Researcher: A glycine sits in the middle of this site, on a helix lined with leucines and charged side chains. The target is 50S ribosomal protein L17 from Candidatus Saccharibacteria, and the binder is a 77-residue minibinder.

The target sequence is: MHRHGYKGRKFGRETDQRRALLRGLMCSLIKYQAITVTLARAKEMRRGTEKLVTIAKKGGLANRRLLISRLDNLEVADLLMDVIAPQIKRNSGYLRIERTGFRKGDHAEMATISFVDSINLDLKKEAK

The starting binder is: SSEESRANIEELREQFLYIMKKLEEAGASPEQKREAIAFYAKDLSDVEQYAGEAAAELTKEFRKLMASYLEAVEASQ

Backbone model:
Amino acid sequence: MHRHGYKGRKFGRETDQRRALLRGLMCSLIKYQAITVTLARAKEMRRGTEKLVTIAKKGGLANRRLLISRLDNLEVADLLMDVIAPQIKRNSGYLRIERTGFRKGDHAEMATISFVDSINLDLKKEAK
Amino acid sequence: SSEESRANIEELREQFLYIMKKLEEAGASPEQKREAIAFYAKDLSDVEQYAGEAAAELTKEFRKLMASYLEAVEASQ
Repeated sequence: MHRHGYKGRKFGRETDQRRALLRGLMCSLIKYQAITVTLARAKEMRRGTEKLVTIAKKGGLANRRLLISRLDNLEVADLLMDVIAPQIKRNSGYLRIERTGFRKGDHAEMATISFVDSINLDLKKEAK
Repeated sequence: SSEESRANIEELREQFLYIMKKLEEAGASPEQKREAIAFYAKDLSDVEQYAGEAAAELTKEFRKLMASYLEAVEASQ
């Protein structure tokens, strides 16, 4: 029971906001294969995204439902499970982080996070 | 905090701009651009619901930015 109050308390909103941001960034990485974020954010999302890759590589309906729930995005979950995960040969270390400098955020160090394996999205392009 | 909420919105905006630049450089189709704009509009809505008034001005500016990108995409068809 959420009696002490989701409403009127500001602390839960910041945690939920951060969680929503990270979920969106993970979806973005899956959808676009490489994104540039702060180094701290790249490290956070690497952990979360690699867990999802492991789930996707296991396959099956239960794991698909878990991906959909975690990503809150059916299309991205299906992309990860049906297109990306089958092309990943590794059993761990699926993502690379490369520092790209620090600007635009007053000293925030930026990094590109991307999949180590080359992912071919031809299935989408060849969806004829 | 208010500062964290604004930083989160700014981070999302930077990500949107990066992706739109990447799509432009790759010669992405209007459909791919529309999809990206819709994707980030959803992300903004998900984050915004927890931001309160602290980030309201940034959210408003970000929506105007996305709208201008969408207008450009529609004009190209």

Modeller: Every structure and effect here is predicted, and none comes from a binding measurement. The binder meets the target with its first and second helices. Each mutant is compared with the reference, meaning the best design so far.

Researcher: Would the Leu23→Tyr mutant be preferred over the starting design?

Modeller: No, the reference is predicted to bind far better. Leu23, on the binder's first helix, only grazes target Tyr32, and the mutant has no reliable pose. A bulky aromatic ring may not fit there, though so slight a contact explains little.

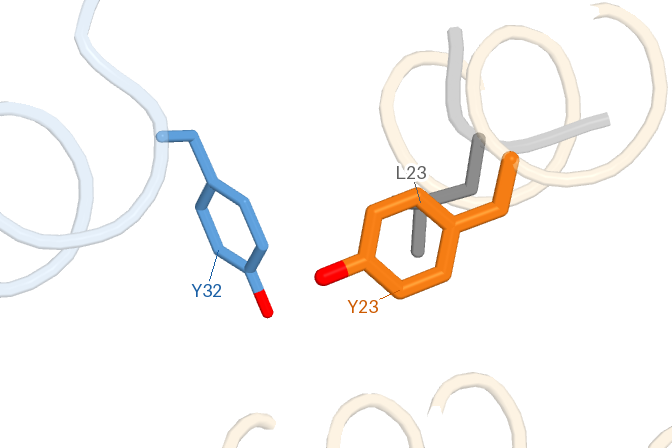
Leu23→Tyr is shown near target Tyr32, with the old side chain gray, the new one orange and target residues blue. Each close-up shows one of several predicted models, with close polar atoms joined by dashes; a bond that most other predictions lack is treated as absent in the text.

Researcher: Would Ser5→Gly, Tyr18→Ser and Tyr50→Leu together help or hurt?

Modeller: They hurt predicted binding. On the binder's first helix, Ser5 hydrogen-bonds to target Gln17, and Tyr18 rests against target Ile35 and Thr36. On its second, Tyr50 covers target Arg13, Asp16, Gln17 and Ala20. The mutant cannot be placed with confidence. All three side chains shrink, probably giving up contact surface, but their effects cannot be separated.

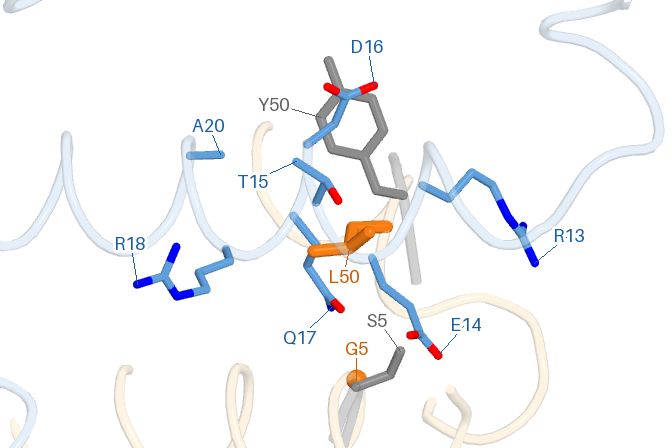
Tyr50→Leu and Ser5→Gly are shown with target residues including Arg13, Asp16, Gln17 and Ala20.

Researcher: Does Tyr50→Gln alone lose or gain affinity?

Modeller: It loses a great deal of predicted affinity, and no dependable pose emerges. Glutamine can form hydrogen bonds, but it lacks the broad ring that seems to suit the target helix between Arg13 and Ala20.

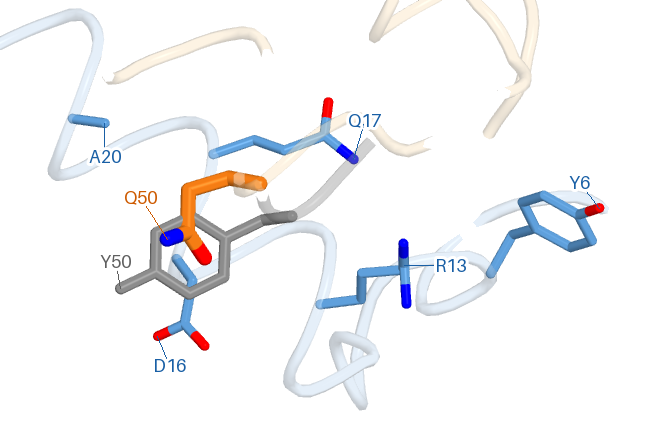
Tyr50→Gln is shown with target Arg13, Asp16, Gln17 and Ala20.

Researcher: Say whether Ala36→Arg raises binding.

Modeller: It doesn't; it sharply lowers computed binding. Ala36, on the binder's second helix, just brushes target Tyr32, and the mutant's placement is uncertain. A long, positive side chain might crowd that ring or be repelled by nearby target Lys31.

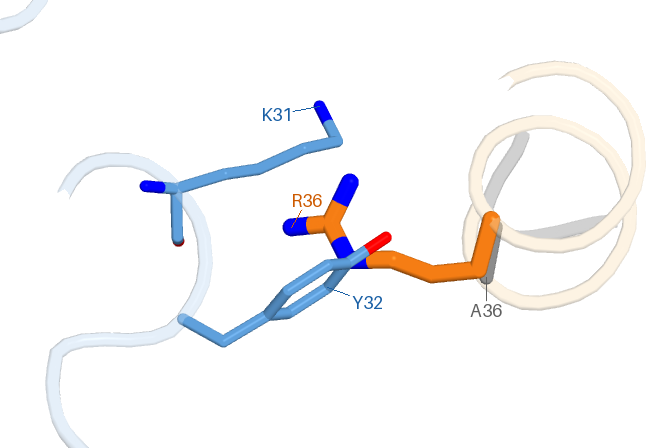
Ala36→Arg is shown beside target Lys31 and Tyr32.

Researcher: Would Ser5→Glu be preferred over the reference?

Modeller: Yes, it is predicted to bind better, and it becomes the reference. Where serine hydrogen-bonds to target Gln17, glutamate has a backbone hydrogen bond to that residue, lies against it and forms a salt bridge with target Arg13. The added reach and charge pairing plausibly outweigh having the negative target Glu14 close by.

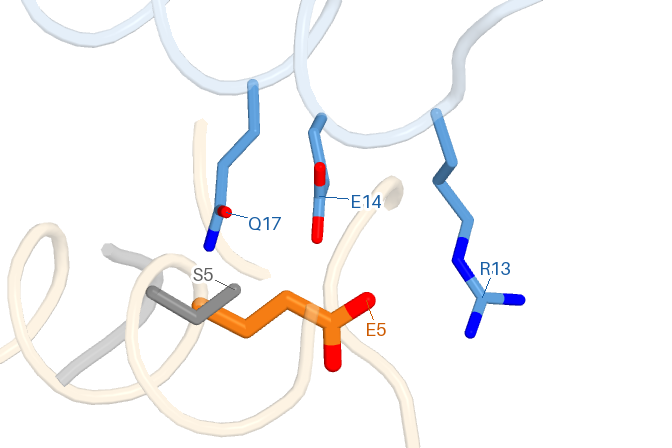
Ser5→Glu is shown with target Arg13, Glu14 and Gln17.

Researcher: Would Asp46→Ser help or hurt the interaction?

Modeller: Neither, really, in the prediction, so the reference stays. Asp46, on the binder's second helix, sits near the similarly charged target Asp72. Serine removes that pairing but only skims target Ala20, Arg23 and Asp72. The repulsion apparently costs little.

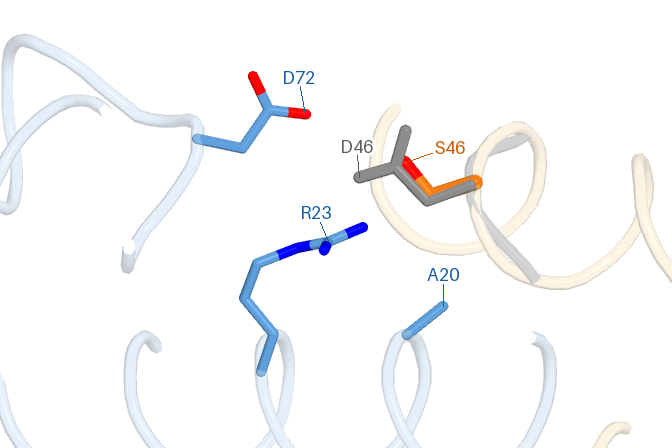
Asp46→Ser is shown with target Ala20, Arg23 and Asp72.

Researcher: Does the Asp43→Phe mutant lose or gain affinity?

Modeller: It makes a large predicted gain and becomes the reference. Asp43, on the binder's second helix, lies over target Gly24, the central glycine. Phenylalanine keeps that contact and extends to target Leu21 and Leu25, although binder Leu12 loses touch with target Leu21. Having no side chain, glycine leaves a hollow between the leucines. A hydrophobic ring probably suits it much better than a carboxylate, which is costly to bury away from water.

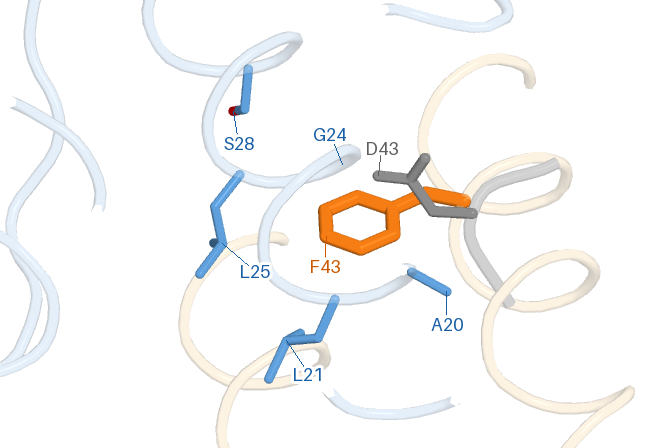
Asp43→Phe is shown with target Ala20, Leu21, Gly24, Leu25 and Ser28.

Researcher: Does Ala51→Ser raise binding?

Modeller: It doesn't; modelled binding falls steeply. Ala51 lies in a loop after the binder's second helix, in faint contact with target Arg13 and Gln17, and the mutant has no trustworthy pose. Those contacts don't explain so large an effect from one hydroxyl.

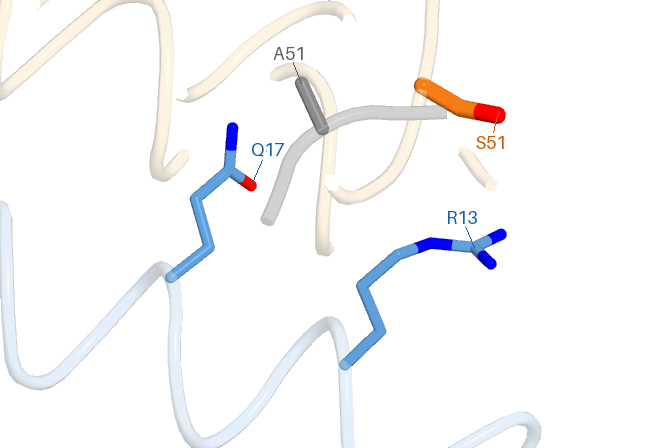
Ala51→Ser is shown near target Arg13 and Gln17.

Researcher: With Glu5 and Phe43 now in the binder, would Tyr50→Gln be preferred?

Modeller: No, the reference is expected to bind better. Tyrosine has a backbone hydrogen bond to target Arg13 and lies across target Asp16, Gln17 and Ala20. Glutamine keeps only the Asp16 and Gln17 contacts, and a new hydrogen bond from binder Asn8 to target Arg41 does not make up the difference. The loss is milder this time, perhaps because the rest of the interface now holds the pose.

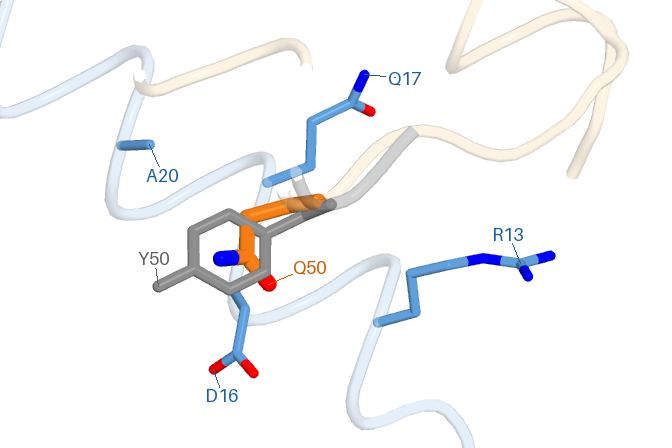
Tyr50→Gln is shown against target Arg13, Asp16, Gln17 and Ala20.

Researcher: Would the binder substitutions Glu5→Met, Glu14→Val and Phe43→Met help or hurt?

Modeller: Together they hurt computed binding. Methionine at position 5 avoids the like charge of target Glu14 and touches both it and target Gln17. The binder's own Glu14, on its first helix, has a salt bridge to target Arg103, whereas valine finds no steady partner. Binder Met43 keeps target Gly24 but misses both leucines. Meanwhile, binder Leu12 regains target Leu21, and binder Gln15 loses target Leu25. Removing the ring may matter, but this mutant doesn't isolate it.

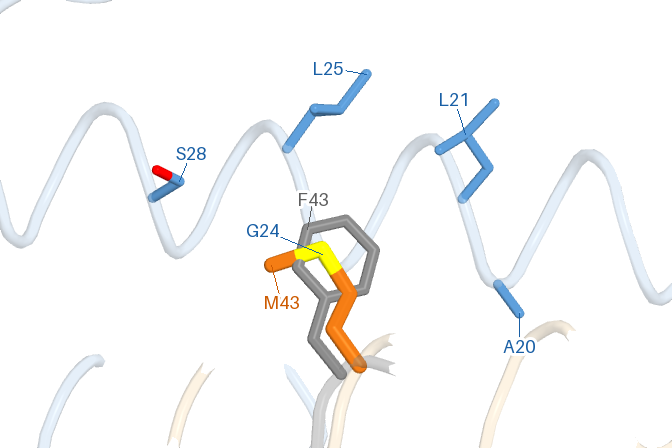
Phe43→Met is shown with target Leu21, Gly24 and Leu25.

Researcher: Does the binder lose or gain affinity with Glu14→Asp?

Modeller: Neither gain nor loss is predicted, and glutamate stays. The shorter aspartate no longer holds the salt bridge to target Arg103, which suggests that this bridge contributes little.

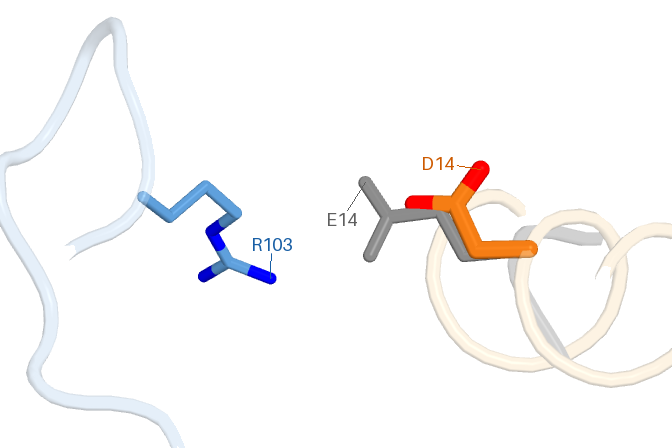
Binder Glu14→Asp is shown with target Arg103.

Researcher: Say whether Glu4→Asp raises binding.

Modeller: It doesn't; predicted binding is flat, and the reference stands. Glu4, early in the binder's first helix, pairs with target Arg18 while sitting near the negative target Glu14. Aspartate loses the bridge and keeps the like-charge neighbour, so this bridge also looks dispensable.

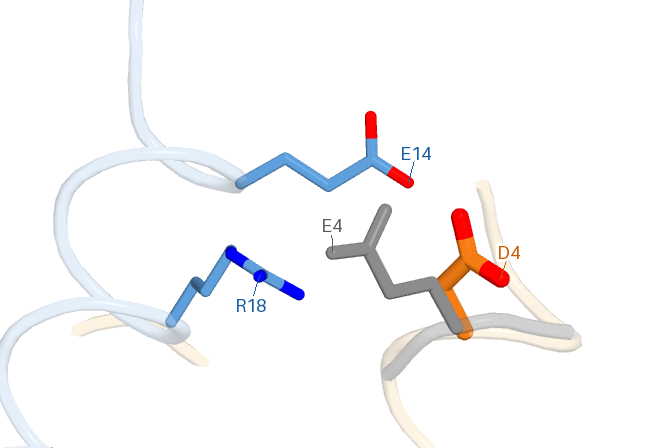
Glu4→Asp is shown with target Glu14 and Arg18.

Researcher: Would a mutant with Tyr18→Met, Phe39→Leu and Asp46→Ser be preferred?

Modeller: Yes, it is predicted to bind better, and all three substitutions enter the reference. Binder Met18 keeps target Thr36 but gives up Ile35. On the binder's second helix, Leu39 retains target Lys31 and Tyr32 while releasing Cys27 and Ser28. Binder Ser46 removes the charge beside target Asp72, a change that is neutral alone in an earlier reference.

Elsewhere, binder Phe43 trades target Leu21 and Leu25 for Cys27, and binder Leu12 recovers target Leu21. A smaller residue at position 39 may let the neighbouring ring settle differently, but the gain belongs to the set.

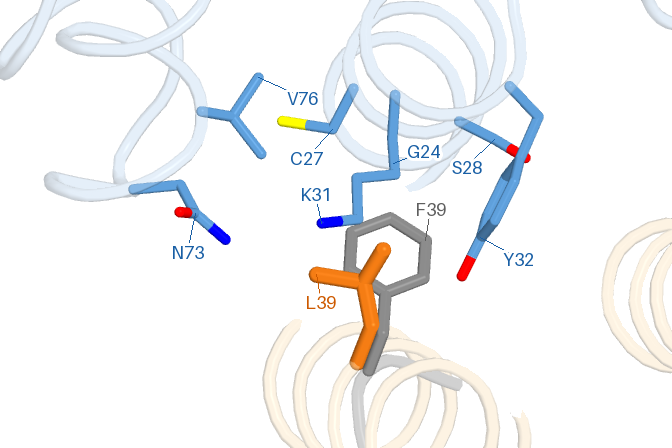
Phe39→Leu is shown with target residues including Cys27, Ser28, Lys31 and Tyr32.

Researcher: Would Glu4→Lys help or hurt?

Modeller: Neither, really; computed binding is about the same, so it isn't kept. Lysine gives up the bridge to target Arg18 and rests against target Glu14, with the repulsion there gone. This position seems to accept either charge.

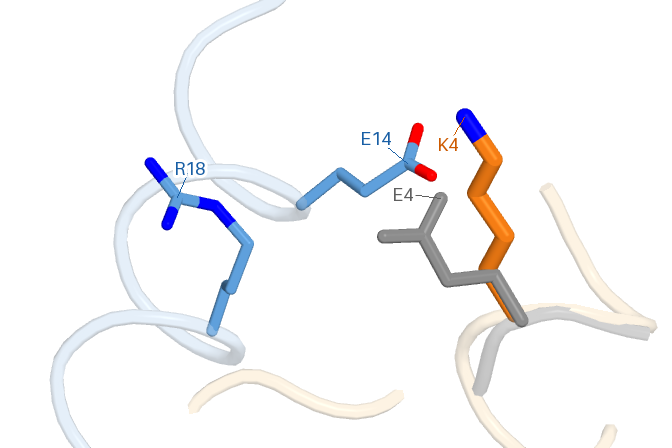
Glu4→Lys is shown with target Glu14 and Arg18.

Researcher: Does Lys22→Phe lose or gain affinity?

Modeller: Expected affinity neither rises nor falls, and lysine stays. From the binder's first helix, Lys22 hydrogen-bonds to the backbone of target Tyr32 and Ala34, while phenylalanine makes no lasting contact. Those bonds may add little because water can satisfy the same groups.

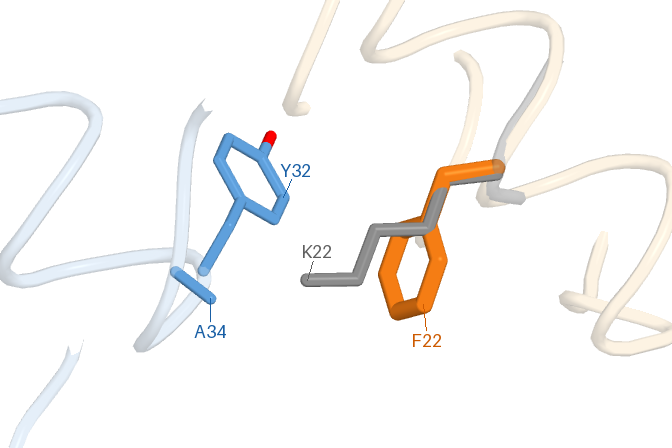
Lys22→Phe is shown with target Tyr32 and Ala34.

Researcher: Does Glu11→Lys raise binding?

Modeller: It doesn't; it greatly lowers predicted binding. Glu11, on the binder's first helix, leans on target Leu21 and forms a salt bridge with target Arg41. The mutant has no convincing pose. Lysine would put a positive charge beside that arginine, so the damage may reflect new repulsion as well as lost attraction.

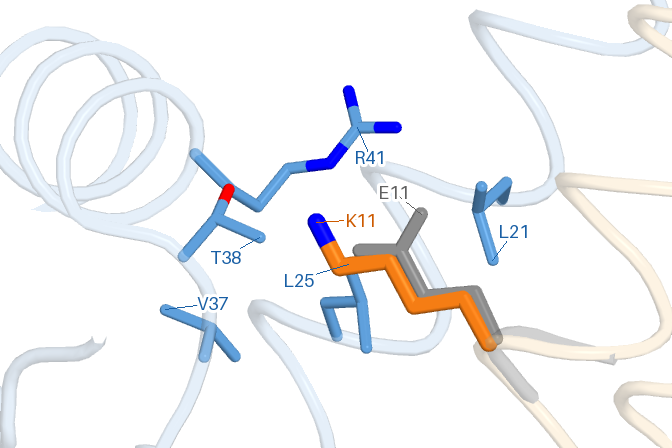
Glu11→Lys is shown with target residues including Leu21, Leu25 and Arg41.

Researcher: Would Leu12→Ser, Ile19→Leu and Glu35→Trp together be preferred over the reference?

Modeller: No, the reference is modelled to bind far better. On the binder's first helix, Leu12 touches target Leu21 and Ile19 touches target Tyr32. On its second, Glu35 lies against target Lys31 and forms a salt bridge with it. The mutant cannot be positioned reliably. Lost hydrophobic contact, altered branching or a bulky ring in place of a charge could each contribute.

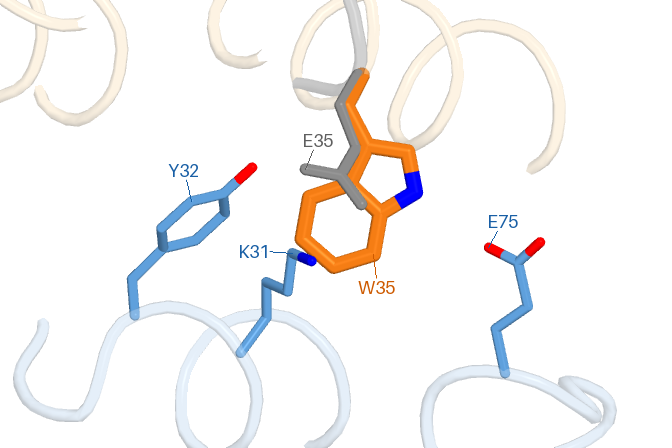
Glu35→Trp is shown with target Lys31, Tyr32 and Glu75.

Researcher: Which design is best overall?

Modeller: The one carrying Ser5→Glu, Tyr18→Met, Phe39→Leu, Asp43→Phe and Asp46→Ser. It is predicted to bind far better than the start, with a confidently modelled interface.

Its sequence is: SSEEERANIEELREQFLMIMKKLEEAGASPEQKREAIALYAKFLSSVEQYAGEAAAELTKEFRKLMASYLEAVEASQ

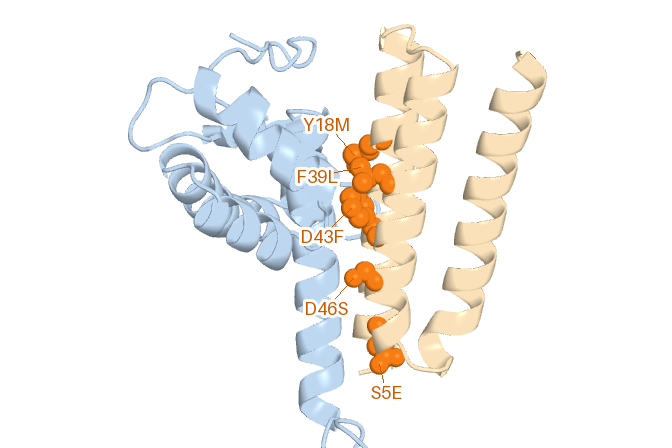
The whole final complex is shown with the target pale blue, the binder pale orange and the side chains that differ from the start as orange spheres.

Researcher: What does this target want from a binder?

Modeller: The predictions favor two aromatic residues on the binder's second helix: phenylalanine at 43 over target Gly24, and tyrosine at 50 across target Asp16, Gln17 and Ala20. On the binder's first helix they favor glutamate at 5, near target Arg13 and Gln17, and at 11, opposite target Arg41. Binder Met18, Leu39 and Ser46 are favored as a group. Binder Leu12, Ile19 and Glu35 are worth keeping, though their separate roles are unresolved. Binder positions 4, 14 and 22 tolerate the single substitutions tried, even when a salt bridge or hydrogen bond disappears.

In the binder, the predictions argue against aspartate at 43, glutamine at 50 and lysine at 11. They also disfavor tyrosine at 23, arginine at 36 and serine at 51, so a residue that scarcely meets the target is not necessarily free to grow.